# Side-chain swaps in a minibinder against a UPF0302 protein

The target is the UPF0302 domain-containing protein from *Staphylococcus massiliensis*.

Target sequence: MSTTSITWDKQNFIEYLLFHYEFKSRISVWILNYIKADLETLERMHFVDTIVPSHQTLELSVNHAYHIGVKLTRDGETYYKNNMIFKLIATTHEPFDLKIHFEKGKRNDRYDTLLFNQLLASPSYEAYLQDLYDIHLSQPDQEHLIHELKASIDLSLQLKQEDRFKQYSHILNSIQFRNFK

Starting binder sequence: DEELTEEEREERIAFLIARFFLFLDRKGYNLVFDDEELDRVYELMKNSKPDDEEELFEEIVEEI

Computed backbone of the complex, before any changes:
């Protein structure tokens, strides 16, 4: 799996978001354009569905979602002021998670596919495994991703990449557990 | 200038806004913007080609 590929997948998803959705706060559009265009920021950003409590998390909301428009949680503190949020994202150079609140009942399949692909690409995947249990993948998409995952496991064995083998095997086992429960 | 794509223009504006907020912090301006003020900031940055960004930012602060 290529980490460069996941970076472009994240960028493309931001383009998709900006084209297909309106956001409650205009600052969301500007933050998304900034992340899309600034490779350093794009690389340290990780999309989530389930908020990881110990992580720095930026929350954005599309129009008509129930949640507040823009919120940043960092080191146990919550920031709602637009200037401070943008400043912190642009200047701290720390990893952060990005949660998009969609309208109730309007789950986005591209978001769910991206969340899964991030698990494959991230050395920190274990922190995000909860997303695997909550995402909604069509049967054909799930079958495709499982097929690619098995191929990646085989390749990691051939190349003696122990950490990648363990990662991909852990994810595969989690998918299989999810499917039986 | 006027040959920028929509995407390129929006990216330029996003970087200007980020630097504007850093400018506000550096100068000690404690400003919080509502949506109408942000719209005005956006329009000022969209229509500008600053030779000197700090001059543009000071003009925006005065307009708001």
């Amino acid at each position: 799996m290529s980490t460069t590929s996941i970076t472009w997948d994240k960028q493309n998803f931001i383009e998709y978001l900006l084209f297909h959705y309106e956001f409650k706060s205009r600052i969301s559009v500007w933050i998304l354009n900034y992340i899309k265009a600034d490779l350093e920021t794009l690389e340290r950003m990780h999309f989530v569905d389930t908020i990881v409590p110990s992580h720095q998390t930026l929350e954005l909301s599309v129009n008509h979602a129930y949640h507040i428009g823009v919120k940043l949680t960092r080191d146990g503190e919550t920031y709602y002021k637009n200037n401070m949020i943008f400043k912190l994202i642009a200047t701290t150079h720390e990893p952060f998670d990005l949660k998009i609140h969609f309208e109730k009942g309007k789950r986005n399949d591209r978001y769910d596919t991206l969340l899964f692909n991030q698990l494959l690409a991230s050395p920190s995947y274990e922190a995000y495994l909860q997303d695997l249990y909550d995402i909604h993948l069509s049967q054909p998409d799930q079958e495709h991703l499982i097929h690619e995952l098995k191929a990646s496991i085989d390749l990691s064995l051939q190349l003696k990449q122990e950490d990648r083998f363990k990662q991909y095997s852990h994810i595969l086992n989690s998918i299989q557990f999810r499917n039986f429960k | 200038d006027e040959e920028l794509t929509e995407e390129e223009r929006e990216e330029r504006i996003a970087f200007l806004i980020a630097r504007f907020f850093l400018f506000l912090d550096r100068k000690g301006y404690n400003l919080v913007f509502d949506d109408e003020e942000l719209d005005r900031v956006y329009e000022l940055m969209k229509n500008s080609k600053p030779d000197d960004e700090e001059e543009l930012f000071e003009e925006i602060v005065e307009e708001i």

All structures and binding outcomes here are computed predictions, not measurements.

## Design 1: p.Ala14Met + p.Ile17Val

Both swaps fall in the binder's first helix, where Ala14 rests against target Asn33 and Tyr34, and Ile17 against target Trp30 and Phe86.

The binder bearing this pair is predicted to underperform the starting design, which remains the running best. The model finds no reliable placement for it. Methionine may crowd a tight spot, or valine may cover the aromatic rings too poorly.

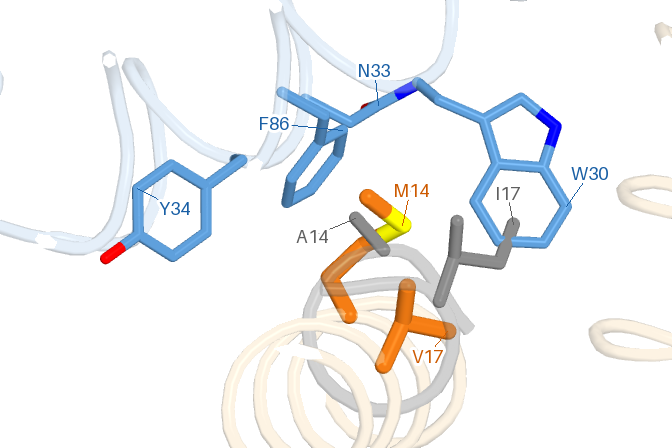
Close-up of p.Ala14Met + p.Ile17Val, with old side chains gray, new ones orange, and target Trp30, Asn33, Tyr34 and Phe86 blue. Dashes in these pictures mark polar contacts in a single prediction; only those that persist from model to model count as bonds in the text.

## Design 2: p.Ile17Phe + p.Val32Asp

Binder Ile17 touches target Trp30 and Phe86, while Val32, in the binder's loop, leans on target Lys81.

With these swaps, predicted affinity rises sharply, making this the running best. Phe17 keeps both aromatic partners, which its broad ring may suit better. Asp32 stays on Lys81 and hydrogen-bonds to the backbone of target Asn82. Binder Ile13 and Asp35 also gain contacts with target Trp30 and Arg26, respectively, while binder Glu11 leaves target Lys36 and binder Leu38 leaves Trp30. Neither swap can claim the gain alone.

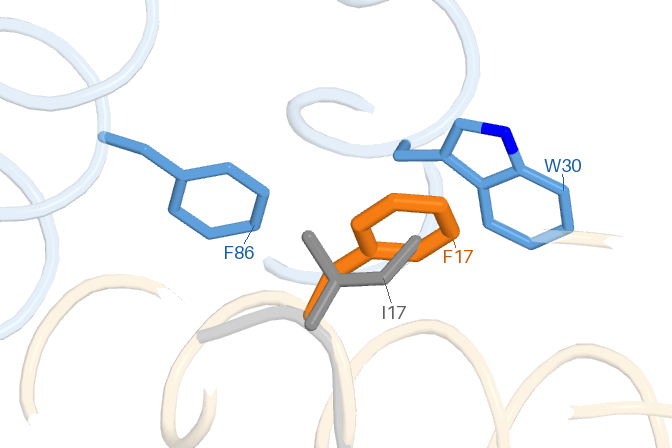
The p.Ile17Phe swap beside target Trp30 and Phe86.

## Design 3: p.Glu11Ile + p.Phe21Tyr

On the binder's first helix, Glu11 contacts target Ala37, and Phe21 sits among target Ile27, Asn83 and Phe86.

In a word, the prediction is worse, so both swaps are dropped. Ile11 keeps Ala37, and Tyr21 adds target Asn82. However, binder Glu7, Ala14 and Phe17 lose target Lys36, Tyr34 and Phe86, respectively, suggesting a less well seated helix.

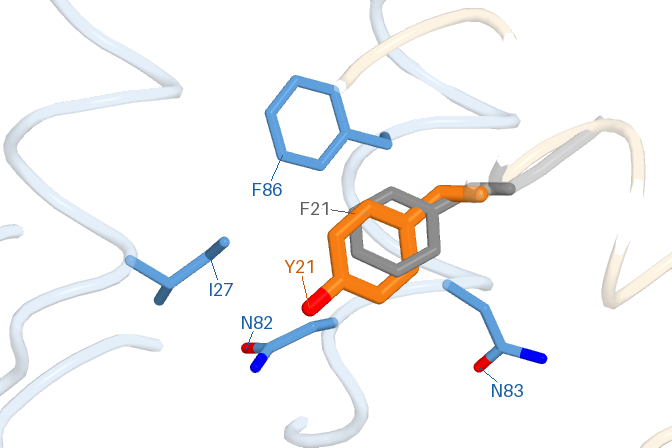
The p.Phe21Tyr swap with target Ile27, Asn82, Asn83 and Phe86.

## Design 4: p.Glu10Arg

Glu10, in the binder's first helix, only grazes target Trp30 and Asn33.

Compared with the running best, p.Glu10Arg is predicted to enhance affinity, and it carries forward. Arg10 grazes the same residues, so these contacts don't explain the gain. A positive charge may be more welcome near target Glu15.

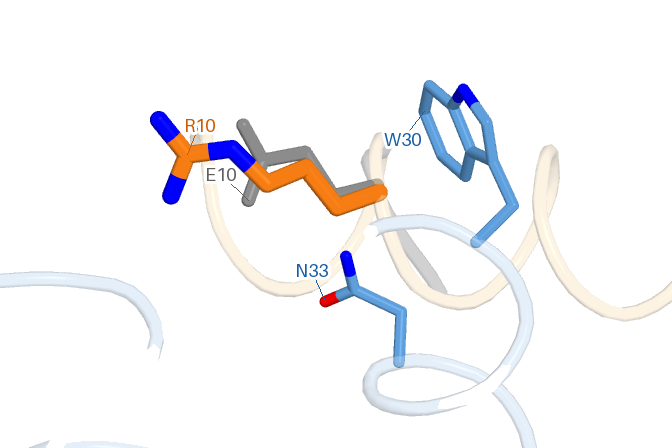
The p.Glu10Arg swap near target Trp30 and Asn33.

## Design 5: p.Phe33Leu

Binder loop residue Phe33 hydrogen-bonds through its backbone to target Asn82.

The thing to know about this swap is that it leaves the modeled interaction about the same, and it is not kept. Leu33 makes the same bond, as befits a contact that uses the main chain.

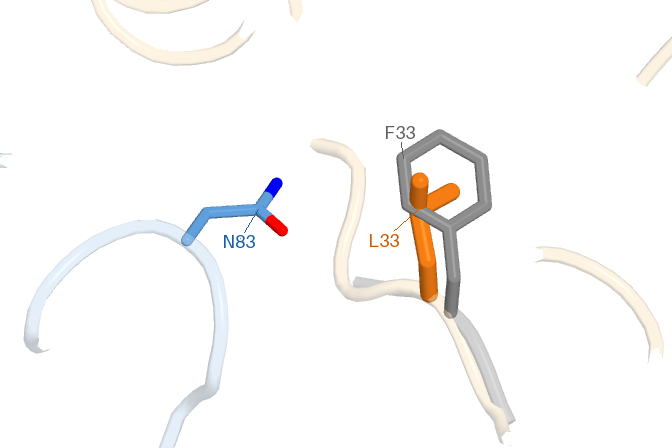
The p.Phe33Leu swap near target Asn83.

## Design 6: p.Asp32Ser

In the binder's loop, Asp32 touches target Lys81 and bonds to the backbone of target Asn82.

The binder bearing serine is predicted to perform like the running best, so Asp32 stays. Ser32 makes no lasting target contact. Aspartate's contacts therefore look dispensable, which points indirectly to Phe17 as the larger contributor in design 2.

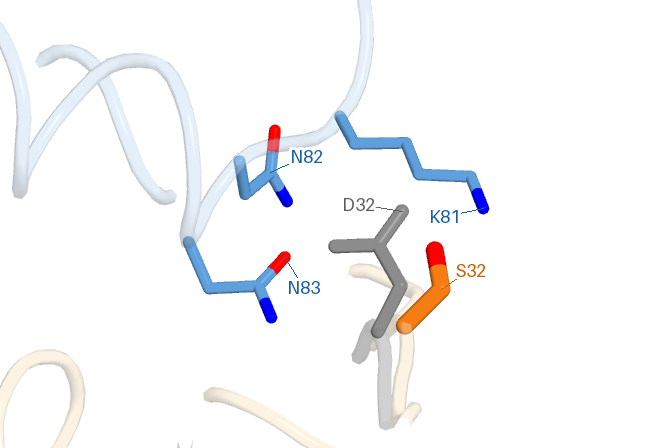
The p.Asp32Ser swap with target Lys81, Asn82 and Asn83.

## Design 7: p.Glu11Ala + p.Leu38Ile

Binder Glu11 meets target Ala37, while Leu38, in the binder's second helix, lies against target Arg26 and Ile27.

With both swaps, affinity is expected to increase, and this becomes the running best. Ala11 only brushes Ala37, and Ile38 keeps leucine's partners. The contacts offer no clear explanation, though shedding a negative charge or changing side-chain branching might help.

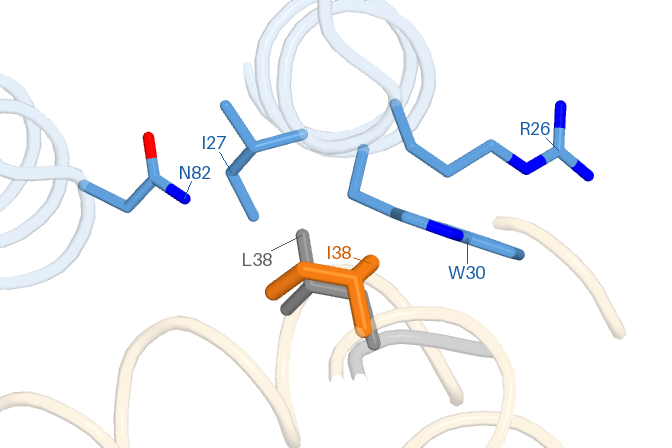
The p.Leu38Ile swap with target Arg26, Ile27, Trp30 and Asn82.

## Design 8: p.Ala18Glu + p.Leu22Phe

Along the binder's first helix, Ala18 nestles against target Tyr34 and Phe86, and Leu22 against target Lys87 and Thr91.

The predicted verdict is far worse, and the pair is discarded. The binder shifts position, neither new residue holds a steady contact, and binder Asp25 loses its packing against target Lys87. Burying a charge between aromatic rings is probably costly, though phenylalanine's bulk could also be responsible.

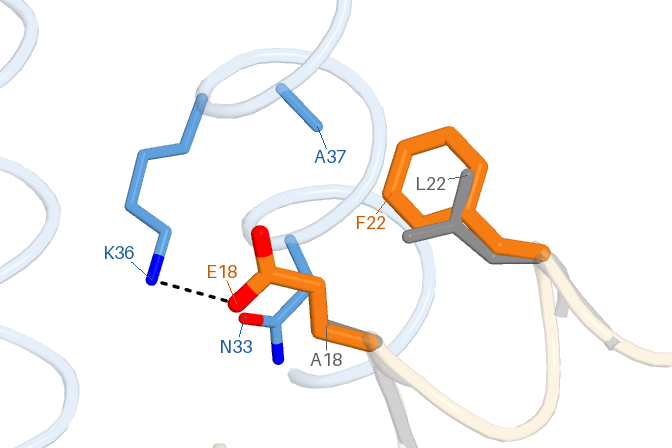
The p.Ala18Glu + p.Leu22Phe swaps, with the old binder overlaid on the new pose, and target Asn33, Lys36 and Ala37.

## Design 9: p.Phe17Ser + p.Asp35Gln

Binder Phe17 now contacts target Ile27, Trp30 and Phe86. Asp35, in the binder's second helix, rests on target Arg26 and hydrogen-bonds to its backbone.

Relative to the running best, this pair is predicted to reduce affinity greatly, and it is rejected. No trustworthy bound arrangement emerges. Small, polar serine plausibly leaves the hydrophobic patch uncovered, but Gln35 may share the blame.

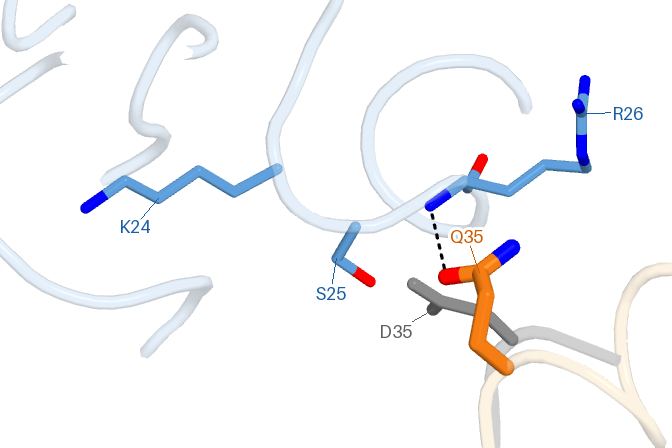
The p.Asp35Gln swap near target Lys24, Ser25 and Arg26.

## Design 10: p.Asp25Glu

Asp25, late in the binder's first helix, lies against target Lys87 and forms a salt bridge with it.

The main point is that predicted binding hardly changes, so Asp25 remains. Glu25 keeps both interactions, presumably because the flexible lysine accommodates a longer acid.

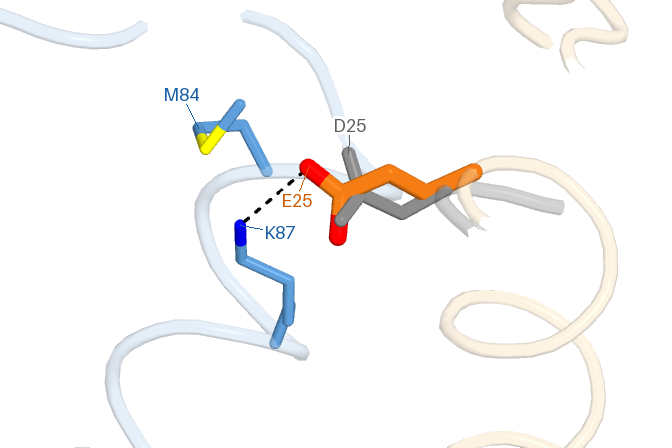
The p.Asp25Glu swap beside target Met84 and Lys87.

## Design 11: p.Lys49Gly + p.Glu62Ser

Neither Lys49, in a binder loop, nor Glu62, in its third helix, touches the target consistently.

The binder bearing these swaps performs like the running best in the model and does not replace it. Gly49 and Ser62 also lack stable target contacts, which likely explains the tie.

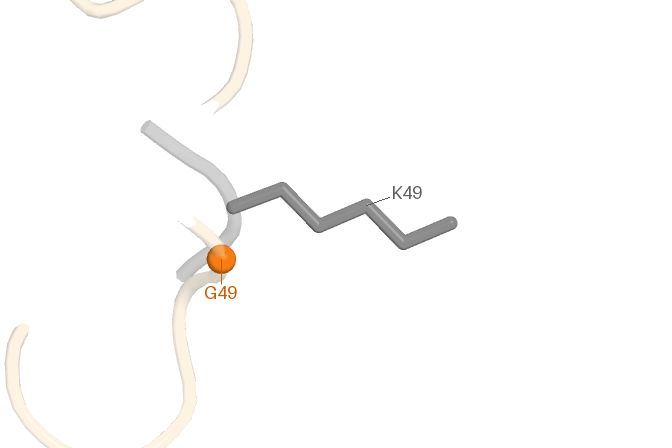
The p.Lys49Gly swap, with no target residue close enough to draw.

## Design 12: p.Glu7Asp + p.Lys49Gly

Glu7, early in the binder's first helix, forms a salt bridge with target Lys36. Binder Lys49 lies outside the interface.

With this pair, predicted affinity stays put, as does the running best. Gly49 remains uninvolved, and Asp7 retains the bridge while sitting near the like charge of target Glu15. Either acid seems adequate here.

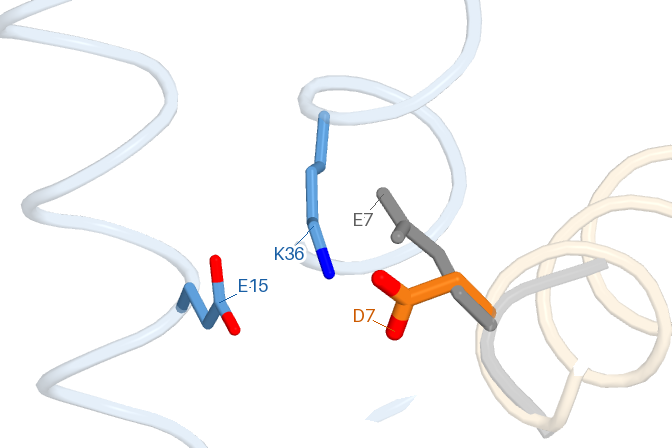
The p.Glu7Asp swap with target Glu15 and Lys36.

## Design 13: p.Glu7Gln + p.Ile38His

Binder Glu7 pairs with target Lys36, and binder Ile38 fits against target Arg26 and Ile27.

Put briefly, the prediction is much worse, and neither swap survives. Gln7 trades the salt bridge for a hydrogen bond. His38 adds packing and a hydrogen bond with target Trp30, but binder Leu31 and Phe33 lose their backbone bonds to target Asn83 and Asn82. The lost charge pair, a loosened loop, or both may outweigh the new contacts.

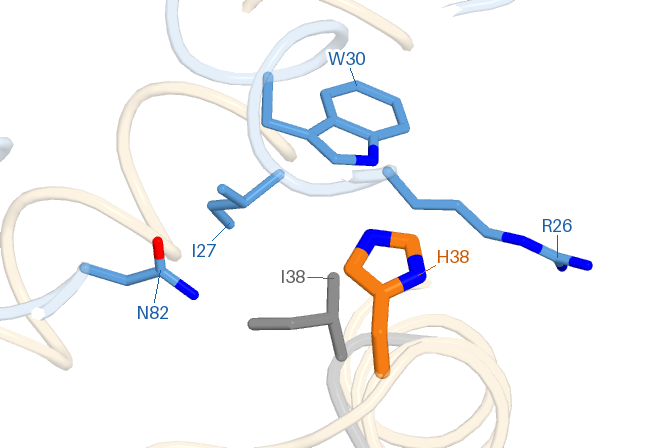
The p.Ile38His swap among target Arg26, Ile27, Trp30 and Asn82.

## Design 14: p.Phe21Tyr + p.Tyr42Val

Binder Phe21 contacts target Ile27, Asn83 and Phe86, while Tyr42, in the binder's second helix, touches target Trp30.

Compared with the running best, this pair is predicted to preserve affinity, and it is not adopted. Tyr21 again adds target Asn82, and Val42 still reaches Trp30. The losses of design 3 don't recur, hinting that Ile11 contributed there, although Tyr21 has not been tested alone.

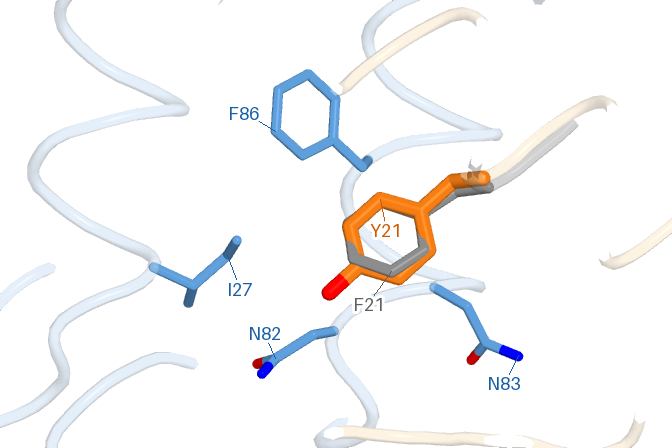
The p.Phe21Tyr swap beside target Ile27, Asn82, Asn83 and Phe86.

## Design 15: p.Phe33Gln

This swap puts a polar side chain in place of binder Phe33, whose backbone bonds to target Asn82.

The upshot is that modeled binding strength is about the same, so the running best stands. Gln33 only skims Asn82, and binder Phe17, Leu31 and Asp32 lose contacts. Gains elsewhere, including a hydrogen bond from binder Asn30 to target Lys81, may compensate.

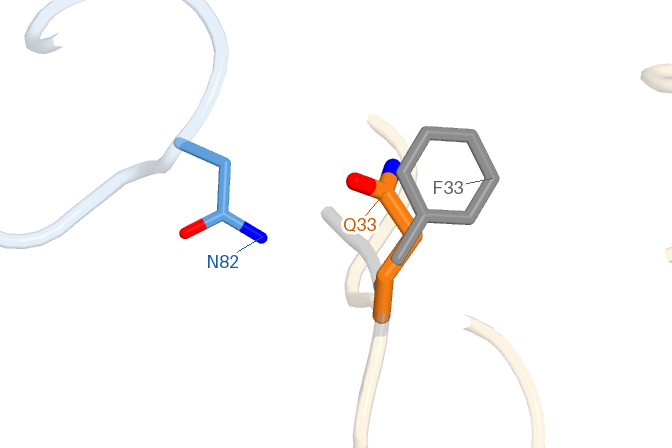
The p.Phe33Gln swap near target Asn82.

## The combined swaps and what the target favors

The overall best is design 7, carrying p.Glu10Arg + p.Glu11Ala + p.Ile17Phe + p.Val32Asp + p.Leu38Ile. It is predicted to bind far better than the start, with a confidently modeled interface.

Final binder sequence: DEELTEEERRARIAFLFARFFLFLDRKGYNLDFDDEEIDRVYELMKNSKPDDEEELFEEIVEEI

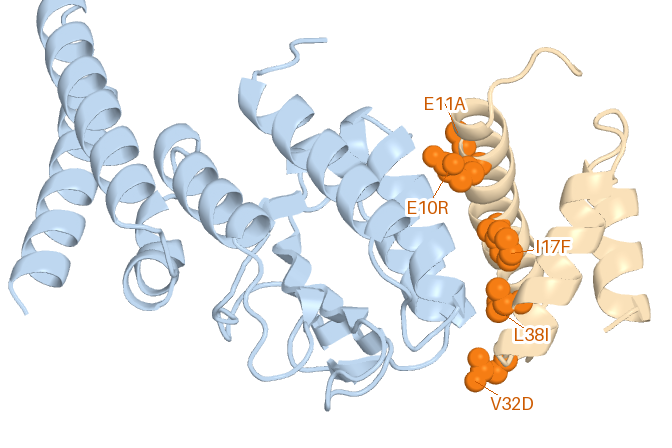
The whole final complex, with the target pale blue, the binder pale orange, and side chains that differ from the start as orange spheres.

The predictions favor a hydrophobic helix face over target Ile27, Trp30, Tyr34 and Phe86. On the binder, that means aromatic rings at 17 and 21 and small alanines at 14 and 18, flanked by Ile13, Phe15 and Leu22. The second helix adds isoleucine at 38 and a contact from 42, where valine appears tolerable.

Around this core, the models favor complementary charges: binder acids at 7, 25 and 39 face target Lys36, Lys87 and Arg26, respectively. Binder Arg10, the only swap to improve predicted binding by itself, forms a salt bridge with target Glu15 and a hydrogen bond with target Asn33 in the final model. The binder's loop holds target Asn82 and Asn83 through its backbone and tolerates the side chains tried at 32 and 33.

The predictions argue against enlarging binder position 14 while shrinking 17, charging 18 while enlarging 22, and pairing Ile11 with Tyr21, Ser17 with Gln35, or Gln7 with His38. Each warning comes from a double swap, so it applies most firmly to the pair.